Side-chain changes in a minibinder against Peptidase E

The starting design was a largely helical minibinder of 74 residues with no confidently predicted position on its target, Peptidase E from an Actinomycetes bacterium. All structures and binding changes described here were computed from modelled interfaces, and none was measured.

Target sequence: MTNRYIVASSGGFIQTDRWGVMLPGQIFKRALELTGKSRPRVLFVLTASGDNPNYLATSYQAVSGLGVDVEHLALFTQPNVPVDQAFDRADLVWVGGGSVANLLALWELHGVTQAARAAWERGAVMAGVSAGSICWHIGGPTDSFGPKLETVTNGMALIPYGNGVHYDNEAQRRPLLHSLVQAKTLPLSFATDDHAAIVYQNSDAIEVVVDTPDSKANAYRVELVNGEVLETALRLGAIN

Starting binder sequence: MRSRRFVPEFQRLRKRALKFIREYFEKRGLSHFMMMLSEEEGEDLIDKVAEIFEEYGDEEEAKEFLREYVREHR

In silico complex, binder last:
């Protein structure tokens, strides 16, 4: 049986005291460990930011000292590499933040959805931050349409749950996720604070990881119990 | 303005400014926004916040500046 992991985060990289220089956090390193490879091949997918070149450069810089092979998939203005080949070669796929709504539309258009699913089923680790967390779920709250948060529900559903990100620092995130679960627009859902991640094995939440050892960042389970929304902190309690 | 970037006392304010900008964006889930800025844009942002600290000595004025900066860049 092939292990199938997803690392869904609101973190992964730590800003240094120099602009444009990032370090990998414990979340990104855990994703690498889950590949089981001594020299993993990392595929960066920054569709959510419009394949922003500064984001790409910083991503390459951030992993340059880790003994990994690095590639990227860019879709603007046309794919830089055959989509199937990029995913077939990947051991870890890391998806960057930005607009999850734009990401999902373009992924469907270019066959990225199918290629990513096939890679995950083969045993590649799927991972990402913000939009790159939500995309693996059914959907969740998003700022893709403006400062008033809205909802996407057309996520890839490799994780058949809803997802909230930036949960401790963006005031609209928690109330909106609760209302979506209350309304049954989303089923059981999971949320992460900034610099926290949930590791899923298949579709089961099995671990919470934080970017630094002293972090108080947490993750949450949000579900409808007897007609009322119940939120449970995972890091301070057992994952059931 | 750029010529002041290398004045030693201003460099101390720039270090404080970078720390403040990082904390401001991280606490608001805007880390990806930082990664989208070029090195030149980031250095200019640091200068502007350092100038606010020098003139006002006030984190609230810097917060308002960053709030408007994000609004203008979406």
């Amino acid at each position: 049986m092939t292990n199938r992991y997803i690392v869904a985060s609101s973190g992964g990289f730590i800003q240094t005291d120099r602009w444009g220089v990032m370090l990998p956090g414990q979340i990104f390193k855990r994703a690498l460990e889950l590949t089981g490879k001594s020299r993993p091949r990392v595929l960066f997918v920054l569709t959510a930011s419009g394949d922003n070149p500064n984001y790409l450069a910083t991503s390459y810089q951030a992993v340059s000292g880790l003994g990994v092979d690095v590639e990227h998939l860019a879709l603007f203005t046309q794919p830089n590499v055959p989509v199937d080949q990029a995913f077939d070669r990947a051991d870890l796929v890391w998806v960057g933040g930005g607009s999850v709504a734009n990401l999902l539309a373009l992924w469907e258009l270019h066959g990225v959805t199918q290629a990513a699913r096939a890679a995950w089923e083969r045993g590649a680790v799927m991972a990402g931050v913000s939009a790159g967390s939500i995309c693996w779920h059914i959907g969740g709250p998003t700022d893709s349409f403006g400062p008033k948060l809205e909802t996407v529900t057309n996520g890839m559903a490799l994780i058949p749950y809803g997802n909230g990100v930036h949960y401790d620092n963006e005031a609209q995130r928690r109330p909106l996720l609760h209302s979506l679960v209350q309304a049954k627009t989303l089923p059981l859902s999971f949320a992460t604070d900034d610099h926290a991640a949930i590791v899923y094995q298949n579709s089961d939440a099995i671990e919470v990881v934080v970017d630094t050892p002293d972090s108080k960042a947490n993750a949450y389970r949000v579900e409808l119990v007897n007609g009322e929304v119940l939120e449970t902190a995972l890091r301070l309690g057992a994952i059931n | 303005m750029r010529s002041r970037r290398f004045v030693p006392e201003f460099q101390r304010l720039r270090k404080r400014a970078l720390k403040f900008i990082r904390e401001y964006f991280e606490k608001r889930g805007l880390s990806h926004f930082m990664m989208m800025l070029s090195e030149e844009e980031g250095e200019d942002l640091i200068d502007k916040v350092a100038e606010i600290f020098e003139e006002y000595g006030d984190e609230e004025e810097a917060k308002e500046f960053l709030r408007e900066y994000v609004r203008e860049h979406r």

A script chose the mutations, all in the binder. Each variant was built on the running best and compared with it.

The first variant was E51L, in the binder's fourth helix. With the pose unsettled, Glu51 had no identifiable partner. Binding was predicted to stay about the same. Trading a charge for a hydrophobic side chain left the placement just as uncertain, and the starting design was retained.

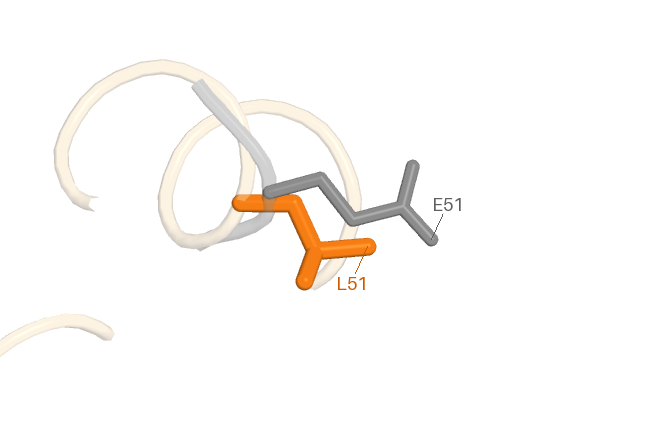
Close-up of E51L, with the old side chain in gray and the new one in orange; target residues, blue in these views, are too distant to appear here. In every panel, a dashed line is a polar contact in that particular model; only those that persist from model to model count as bonds in the text.

I46V removed one carbon from Ile46, another fourth-helix residue without known contacts. The variant was level with the start by the score. This conservative change produced no reliable pose and was not kept.

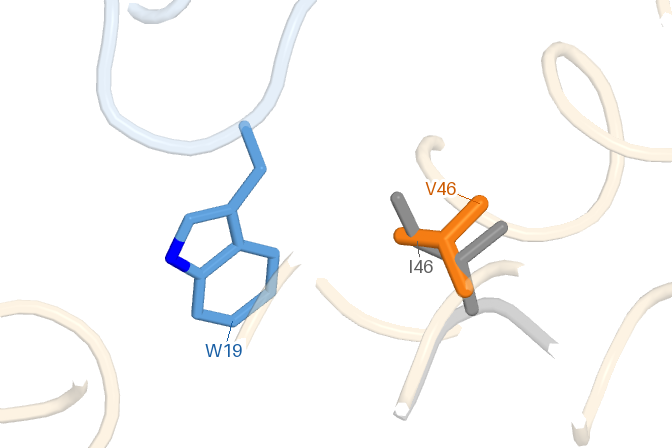
Close-up of I46V with the target's Trp19.

K27Q+G29K took a positive charge from the second helix and put one in the following loop. Neither Lys27 nor Gly29 had established contacts. The pair was predicted to impair binding and was dropped. The pose remained uncertain, so neither mutation could be singled out.

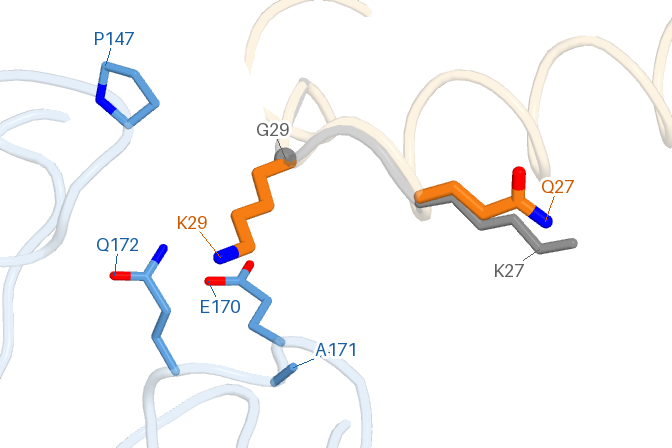
Close-up of K27Q+G29K with the target's Pro147, Glu170, Ala171 and Gln172, the old binder laid onto the new pose.

R28K exchanged one basic residue for another in the second helix, where Arg28 had no assignable partner. The modelled interaction was essentially unchanged. Lysine preserved the charge without settling the binder, and arginine stayed.

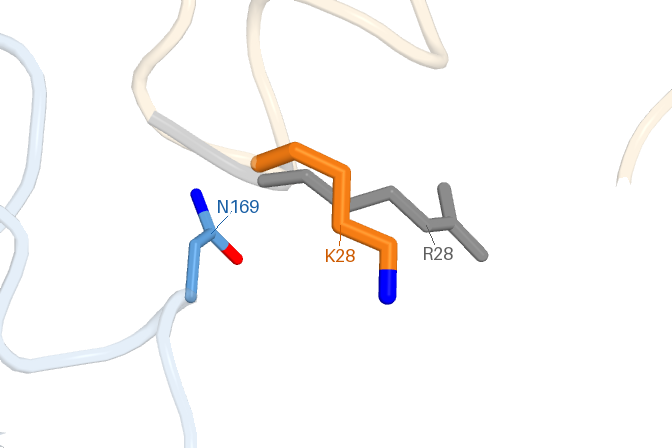
Close-up of R28K with the target's Asn169.

L45Y put an aromatic ring in place of Leu45, whose surroundings on the target were likewise unknown. This fourth-helix variant was inferior by the score and was discarded. It gave no dependable interface from which to read a cause.

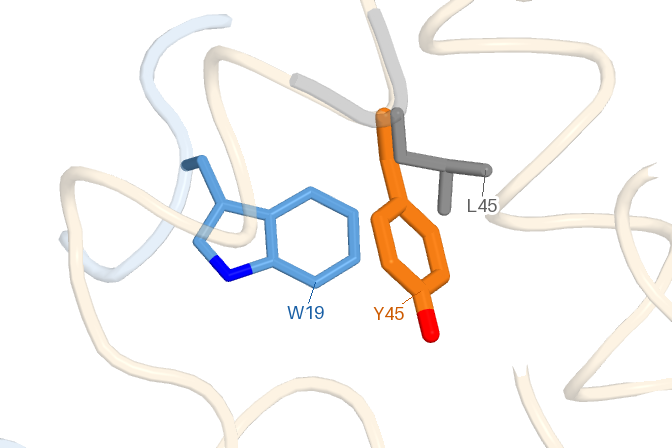
Close-up of L45Y with the target's Trp19.

S38N lengthened a polar side chain in the loop before the fourth helix. Ser38 had no defined contacts. The modelled interaction got weaker, for reasons the still uncertain pose could not reveal, and serine was retained.

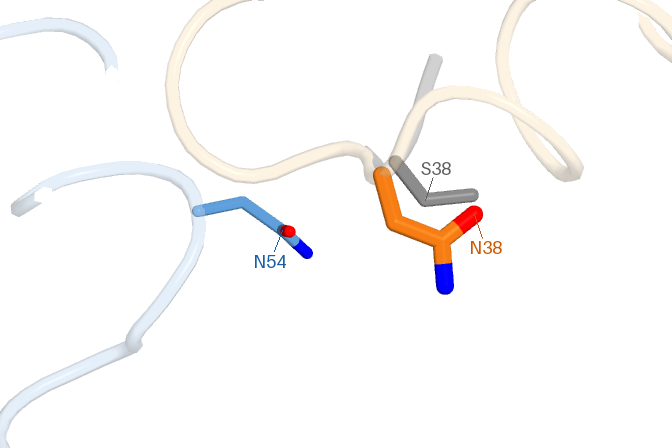
Close-up of S38N with the target's Asn54.

M34Q replaced Met34, in the third helix and also without a known partner, with a polar residue of similar length. It was predicted to improve binding and became the running best. The binder now had a credible pose, in which Gln34 hydrogen-bonded to the target's Gln15 and lay against its Trp19. An amide can pack much as methionine does while adding directional hydrogen bonds, which probably helped to fix one orientation.

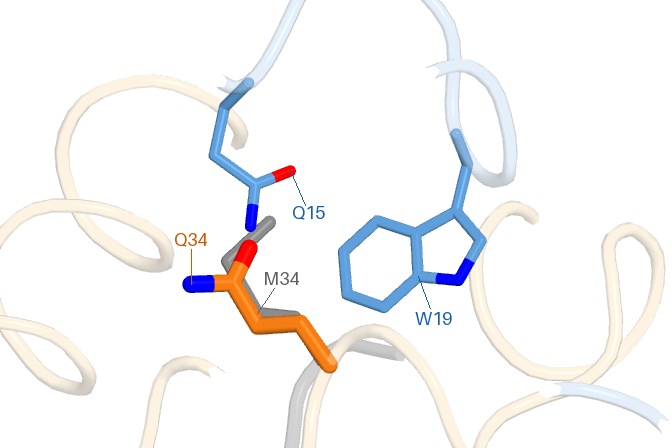
Close-up of M34Q with the target's Gln15 and Trp19.

M36W+E39V came next. In the third helix, Met36 rested against the target's Ser49, Asn52 and Tyr55, and its backbone hydrogen-bonded to Asn54. Glu39, in the fourth, only grazed the target's Trp19. The variant was far inferior by the score and was rejected. The binder no longer had a reliable placement. A rigid indole may not have fitted where flexible methionine did, though the valine could also have contributed.

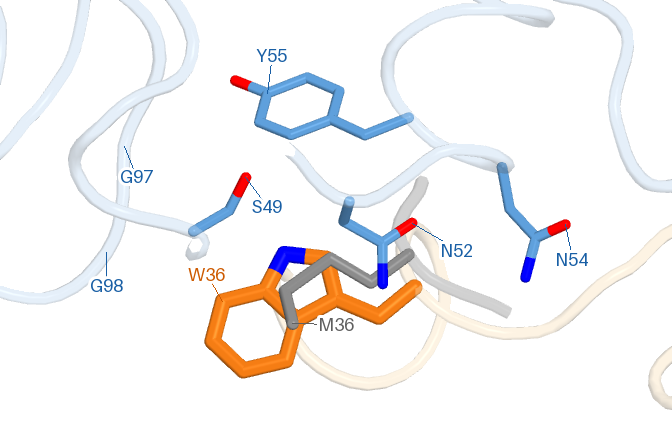
Close-up of M36W with the target's Ser49, Asn52, Asn54, Tyr55, Gly97 and Gly98.

I46W enlarged Ile46, which in this pose leaned on the target's Trp19. The modelled interaction got much weaker, and the mutation was dropped. No well-defined pose survived, suggesting that there was room beside the target's ring for a compact aliphatic group but not for a second indole.

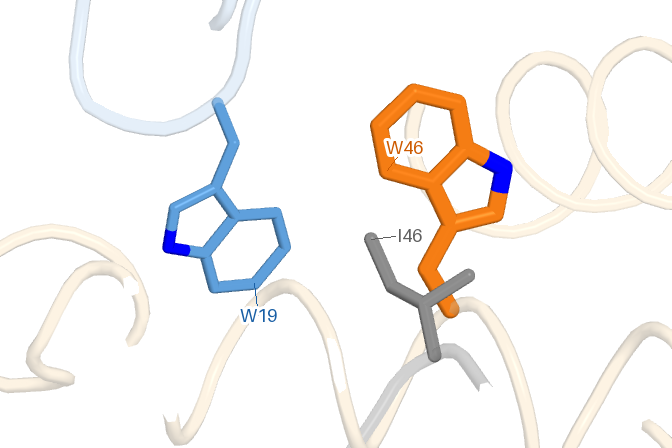
Close-up of I46W with the target's Trp19.

G29S+E41S introduced two serines. The loop residue Gly29 had lightly brushed the target's His166 and Glu170, and Glu41 in the fourth helix had just reached its Asn54. The pair was predicted to impair binding severely and was not kept. The placement became uncertain again. Such marginal contacts did not explain the loss, and the two mutations' effects could not be separated.

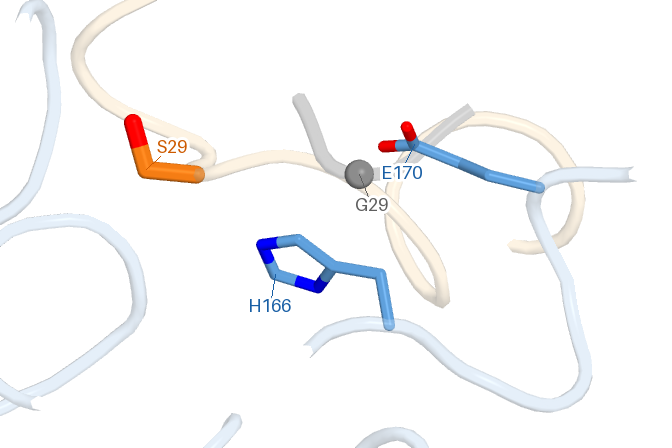
Close-up of G29S with the target's His166 and Glu170, the variant laid onto the earlier design's pose.

H32M altered the third helix where His32 sat against the target's Tyr55, Gly97 and Gly98. By the score it was greatly inferior, so histidine stayed. The variant could not be placed with confidence. Glycines leave the target's backbone exposed, and a flat, polar ring may suit that surface better than a flexible hydrophobic chain.

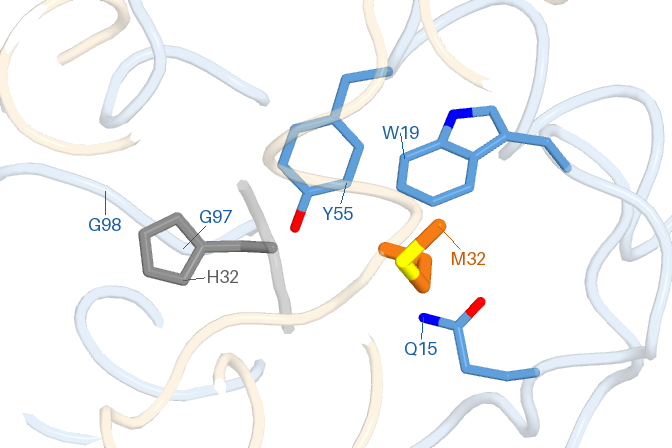
Close-up of H32M with the target's Gln15, Trp19, Tyr55, Gly97 and Gly98, the variant laid onto the earlier design's pose.

R22Q shortened and neutralized Arg22 in the second helix. The arginine had packed against the target's Gln15 and hydrogen-bonded both to it and to the backbone of Thr16. The modelled interaction got much stronger, making this the running best. Gln22 kept all those contacts. Elsewhere, the binder's Glu26 gained a hydrogen bond to the target's His195, while the backbone of Leu37 lost one to Trp19. The contacts alone did not account for so large a gain. Glutamine may have done the same job with less flexibility and without a positive charge near the target's Arg18.

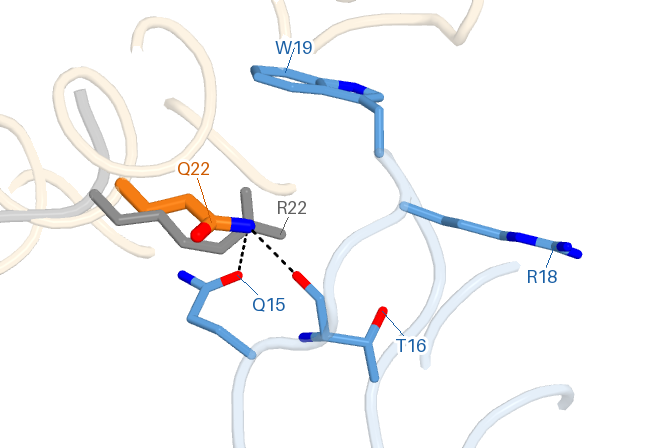
Close-up of R22Q with the target's Gln15, Thr16, Arg18 and Trp19.

Q22M+R28Q changed both Gln22, with its bonds to the target's Gln15 and Thr16, and Arg28, which scarcely touched Glu170. Binding was predicted to be heavily impaired, and the pair was discarded. Met22 lay against the target's Gln15 and Asp17 but hydrogen-bonded only through its backbone, to Gln15. Gln28 skimmed the target's Asn169, Glu170 and Asp194. The binder's Phe25 and Met36 gained packing, whereas Leu18 and His32 lost some and Gly29 lost a backbone bond to Glu170. Losing the polar tip at position 22 was a plausible cause, although it was not isolated.

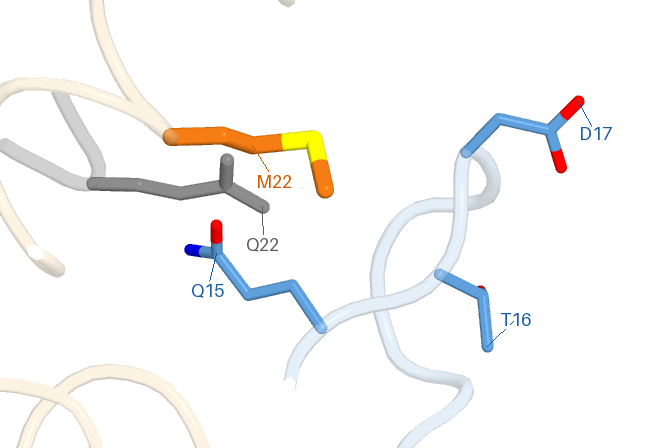
Close-up of Q22M with the target's Gln15, Thr16 and Asp17.

R28D reversed the charge of Arg28, at the fringe of the interface near the target's Glu170. The result was inferior by the score and was not carried forward. Asp28 made only glancing contact with Asn169 and Glu170. The binder's Leu18 came away from the target's Trp19, and Met36 lost a backbone bond to Asn52. Repulsion between neighbouring carboxylates was a likely reason, since charge can matter even without close packing.

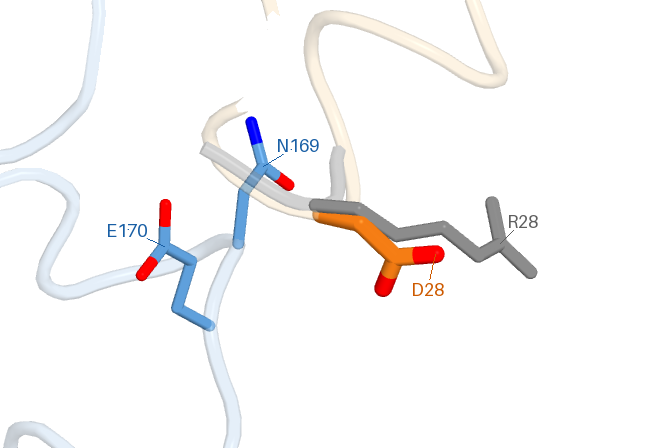
Close-up of R28D with the target's Asn169 and Glu170.

Q22S cut back the side chain that linked the second helix to the target's Gln15 and Thr16. The modelled interaction weakened sharply, and glutamine was retained. The pose was no longer trustworthy. Serine can hydrogen-bond, but it was probably too short to reach the partners that both arginine and glutamine had reached.

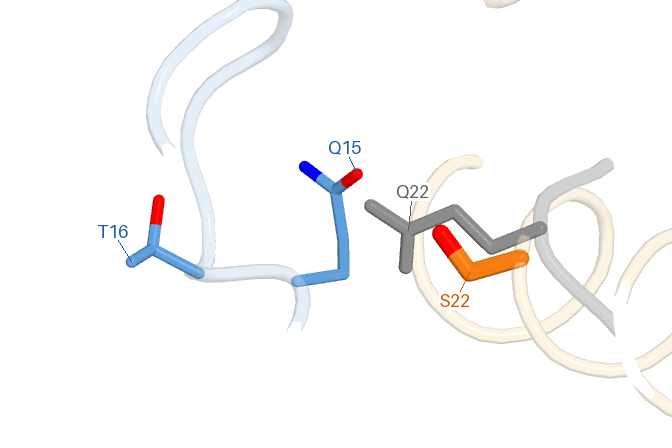
Close-up of Q22S with the target's Gln15 and Thr16.

M35P placed proline in the third helix. Met35 had nestled against the target's Tyr55 and Thr58, with a main-chain hydrogen bond between it and Tyr55. The mutation was predicted to impair binding and was dropped. Pro35 kept those contacts, Gln34 gained packing against the target's Gln15, and Leu37 recovered its bond to Trp19. However, the binder's Gln22 lost both its packing and its hydrogen bond with Gln15. Proline's constrained backbone may have shifted the binder enough to disturb that more distant anchor.

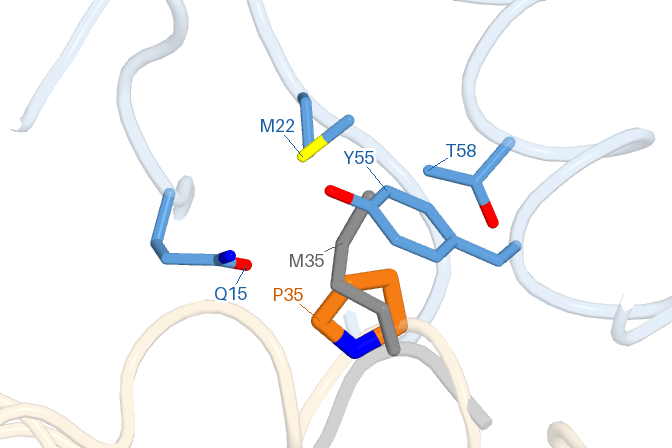
Close-up of M35P with the target's Gln15, Met22, Tyr55 and Thr58.

M1L+G29S paired a change at Met1, which had no steady target contact, with one at Gly29, whose backbone hydrogen-bonded to the target's Glu170. This variant was superior by the score and became the running best. Leu1 remained uninvolved, while Ser29 fitted against His166 and Glu170 and hydrogen-bonded to Asp194. The binder's Glu26 gained packing and a hydrogen bond with the target's Gln15, plus a backbone bond to Asn169. In exchange, Leu18 and Ile21 lost packing on Trp19, as did His32 on Gly98.

A small hydroxyl is a good partner for aspartate, so serine was the likelier contributor, although it was never tested alone. Its earlier failure alongside E41S may have reflected that partner mutation or the presence of Arg22 at the time.

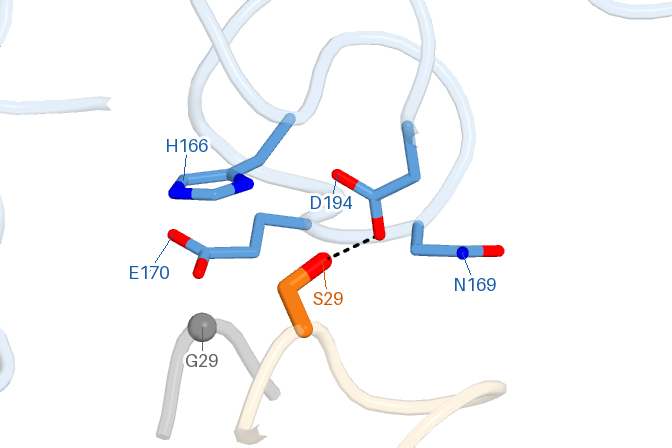
Close-up of G29S with the target's His166, Asn169, Glu170 and Asp194.

V7D+E39P altered Val7, a loop residue with no lasting target contact, and Glu39, which barely reached the target's Trp19. Predicted binding hardly moved, and the running best stood. Asp7 found no steady partner, Pro39 brushed the target's Asn54, and the binder's Ile21 regained packing on Trp19. Both positions were peripheral, which probably explained the tolerance.

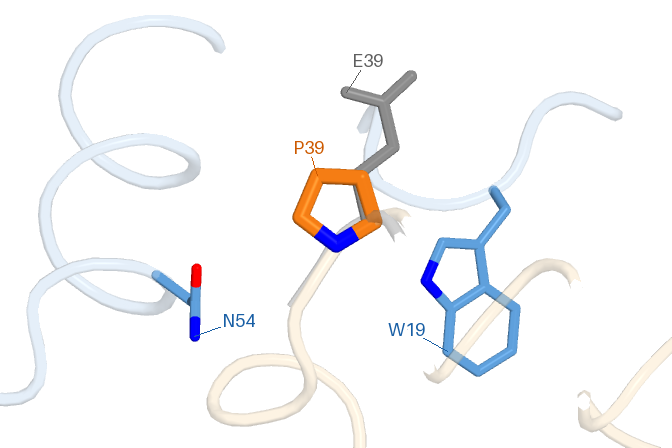
Close-up of E39P with the target's Trp19 and Asn54.

The best design overall carried M1L+R22Q+G29S+M34Q. It was far superior to the start by the score, and its predicted interface was confident.

Final binder sequence: LRSRRFVPEFQRLRKRALKFIQEYFEKRSLSHFQMMLSEEEGEDLIDKVAEIFEEYGDEEEAKEFLREYVREHR

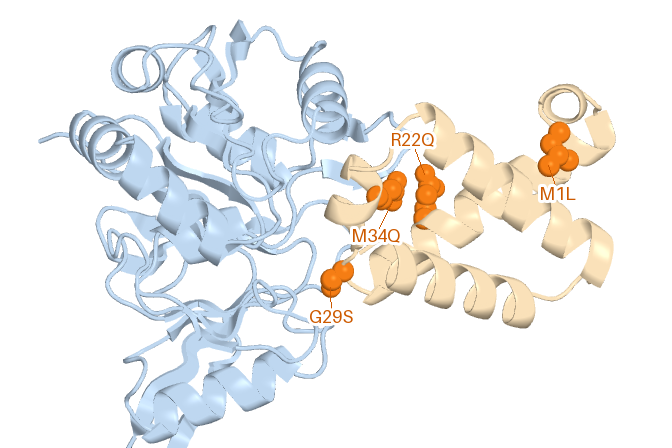
The whole final complex, with the target in pale blue, the binder in pale orange and the side chains that differ from the start as orange spheres.

Against this target, the predictions favor a polar network around its Gln15, supplied by the binder's Gln22, Glu26 and Gln34. Glutamine at 22 and at 34 had the clearest support, each from a single mutation, and position 22 appears to need a neutral hydrogen-bonding group long enough to reach the Thr16 backbone as well. Glu26 also engaged the target's His195 and Asn169, and a small hydroxyl at 29 suited its Asp194.

Around that network, the predictions favor moderately sized packing residues: the binder's Leu37 and Ile46 on the target's Trp19, and His32, Met35 and Met36 around its Tyr55. The binder's Leu18 on Asp17 and Arg18, and a salt bridge from its Arg74 to Asp143, completed the modelled interface but were never varied. The predictions argue against tryptophan at 46, methionine at 32, proline at 35, serine at 22 and an acidic residue at 28. Tryptophan at 36 and methionine at 22 also looked unfavorable, though each was tried only with a second mutation.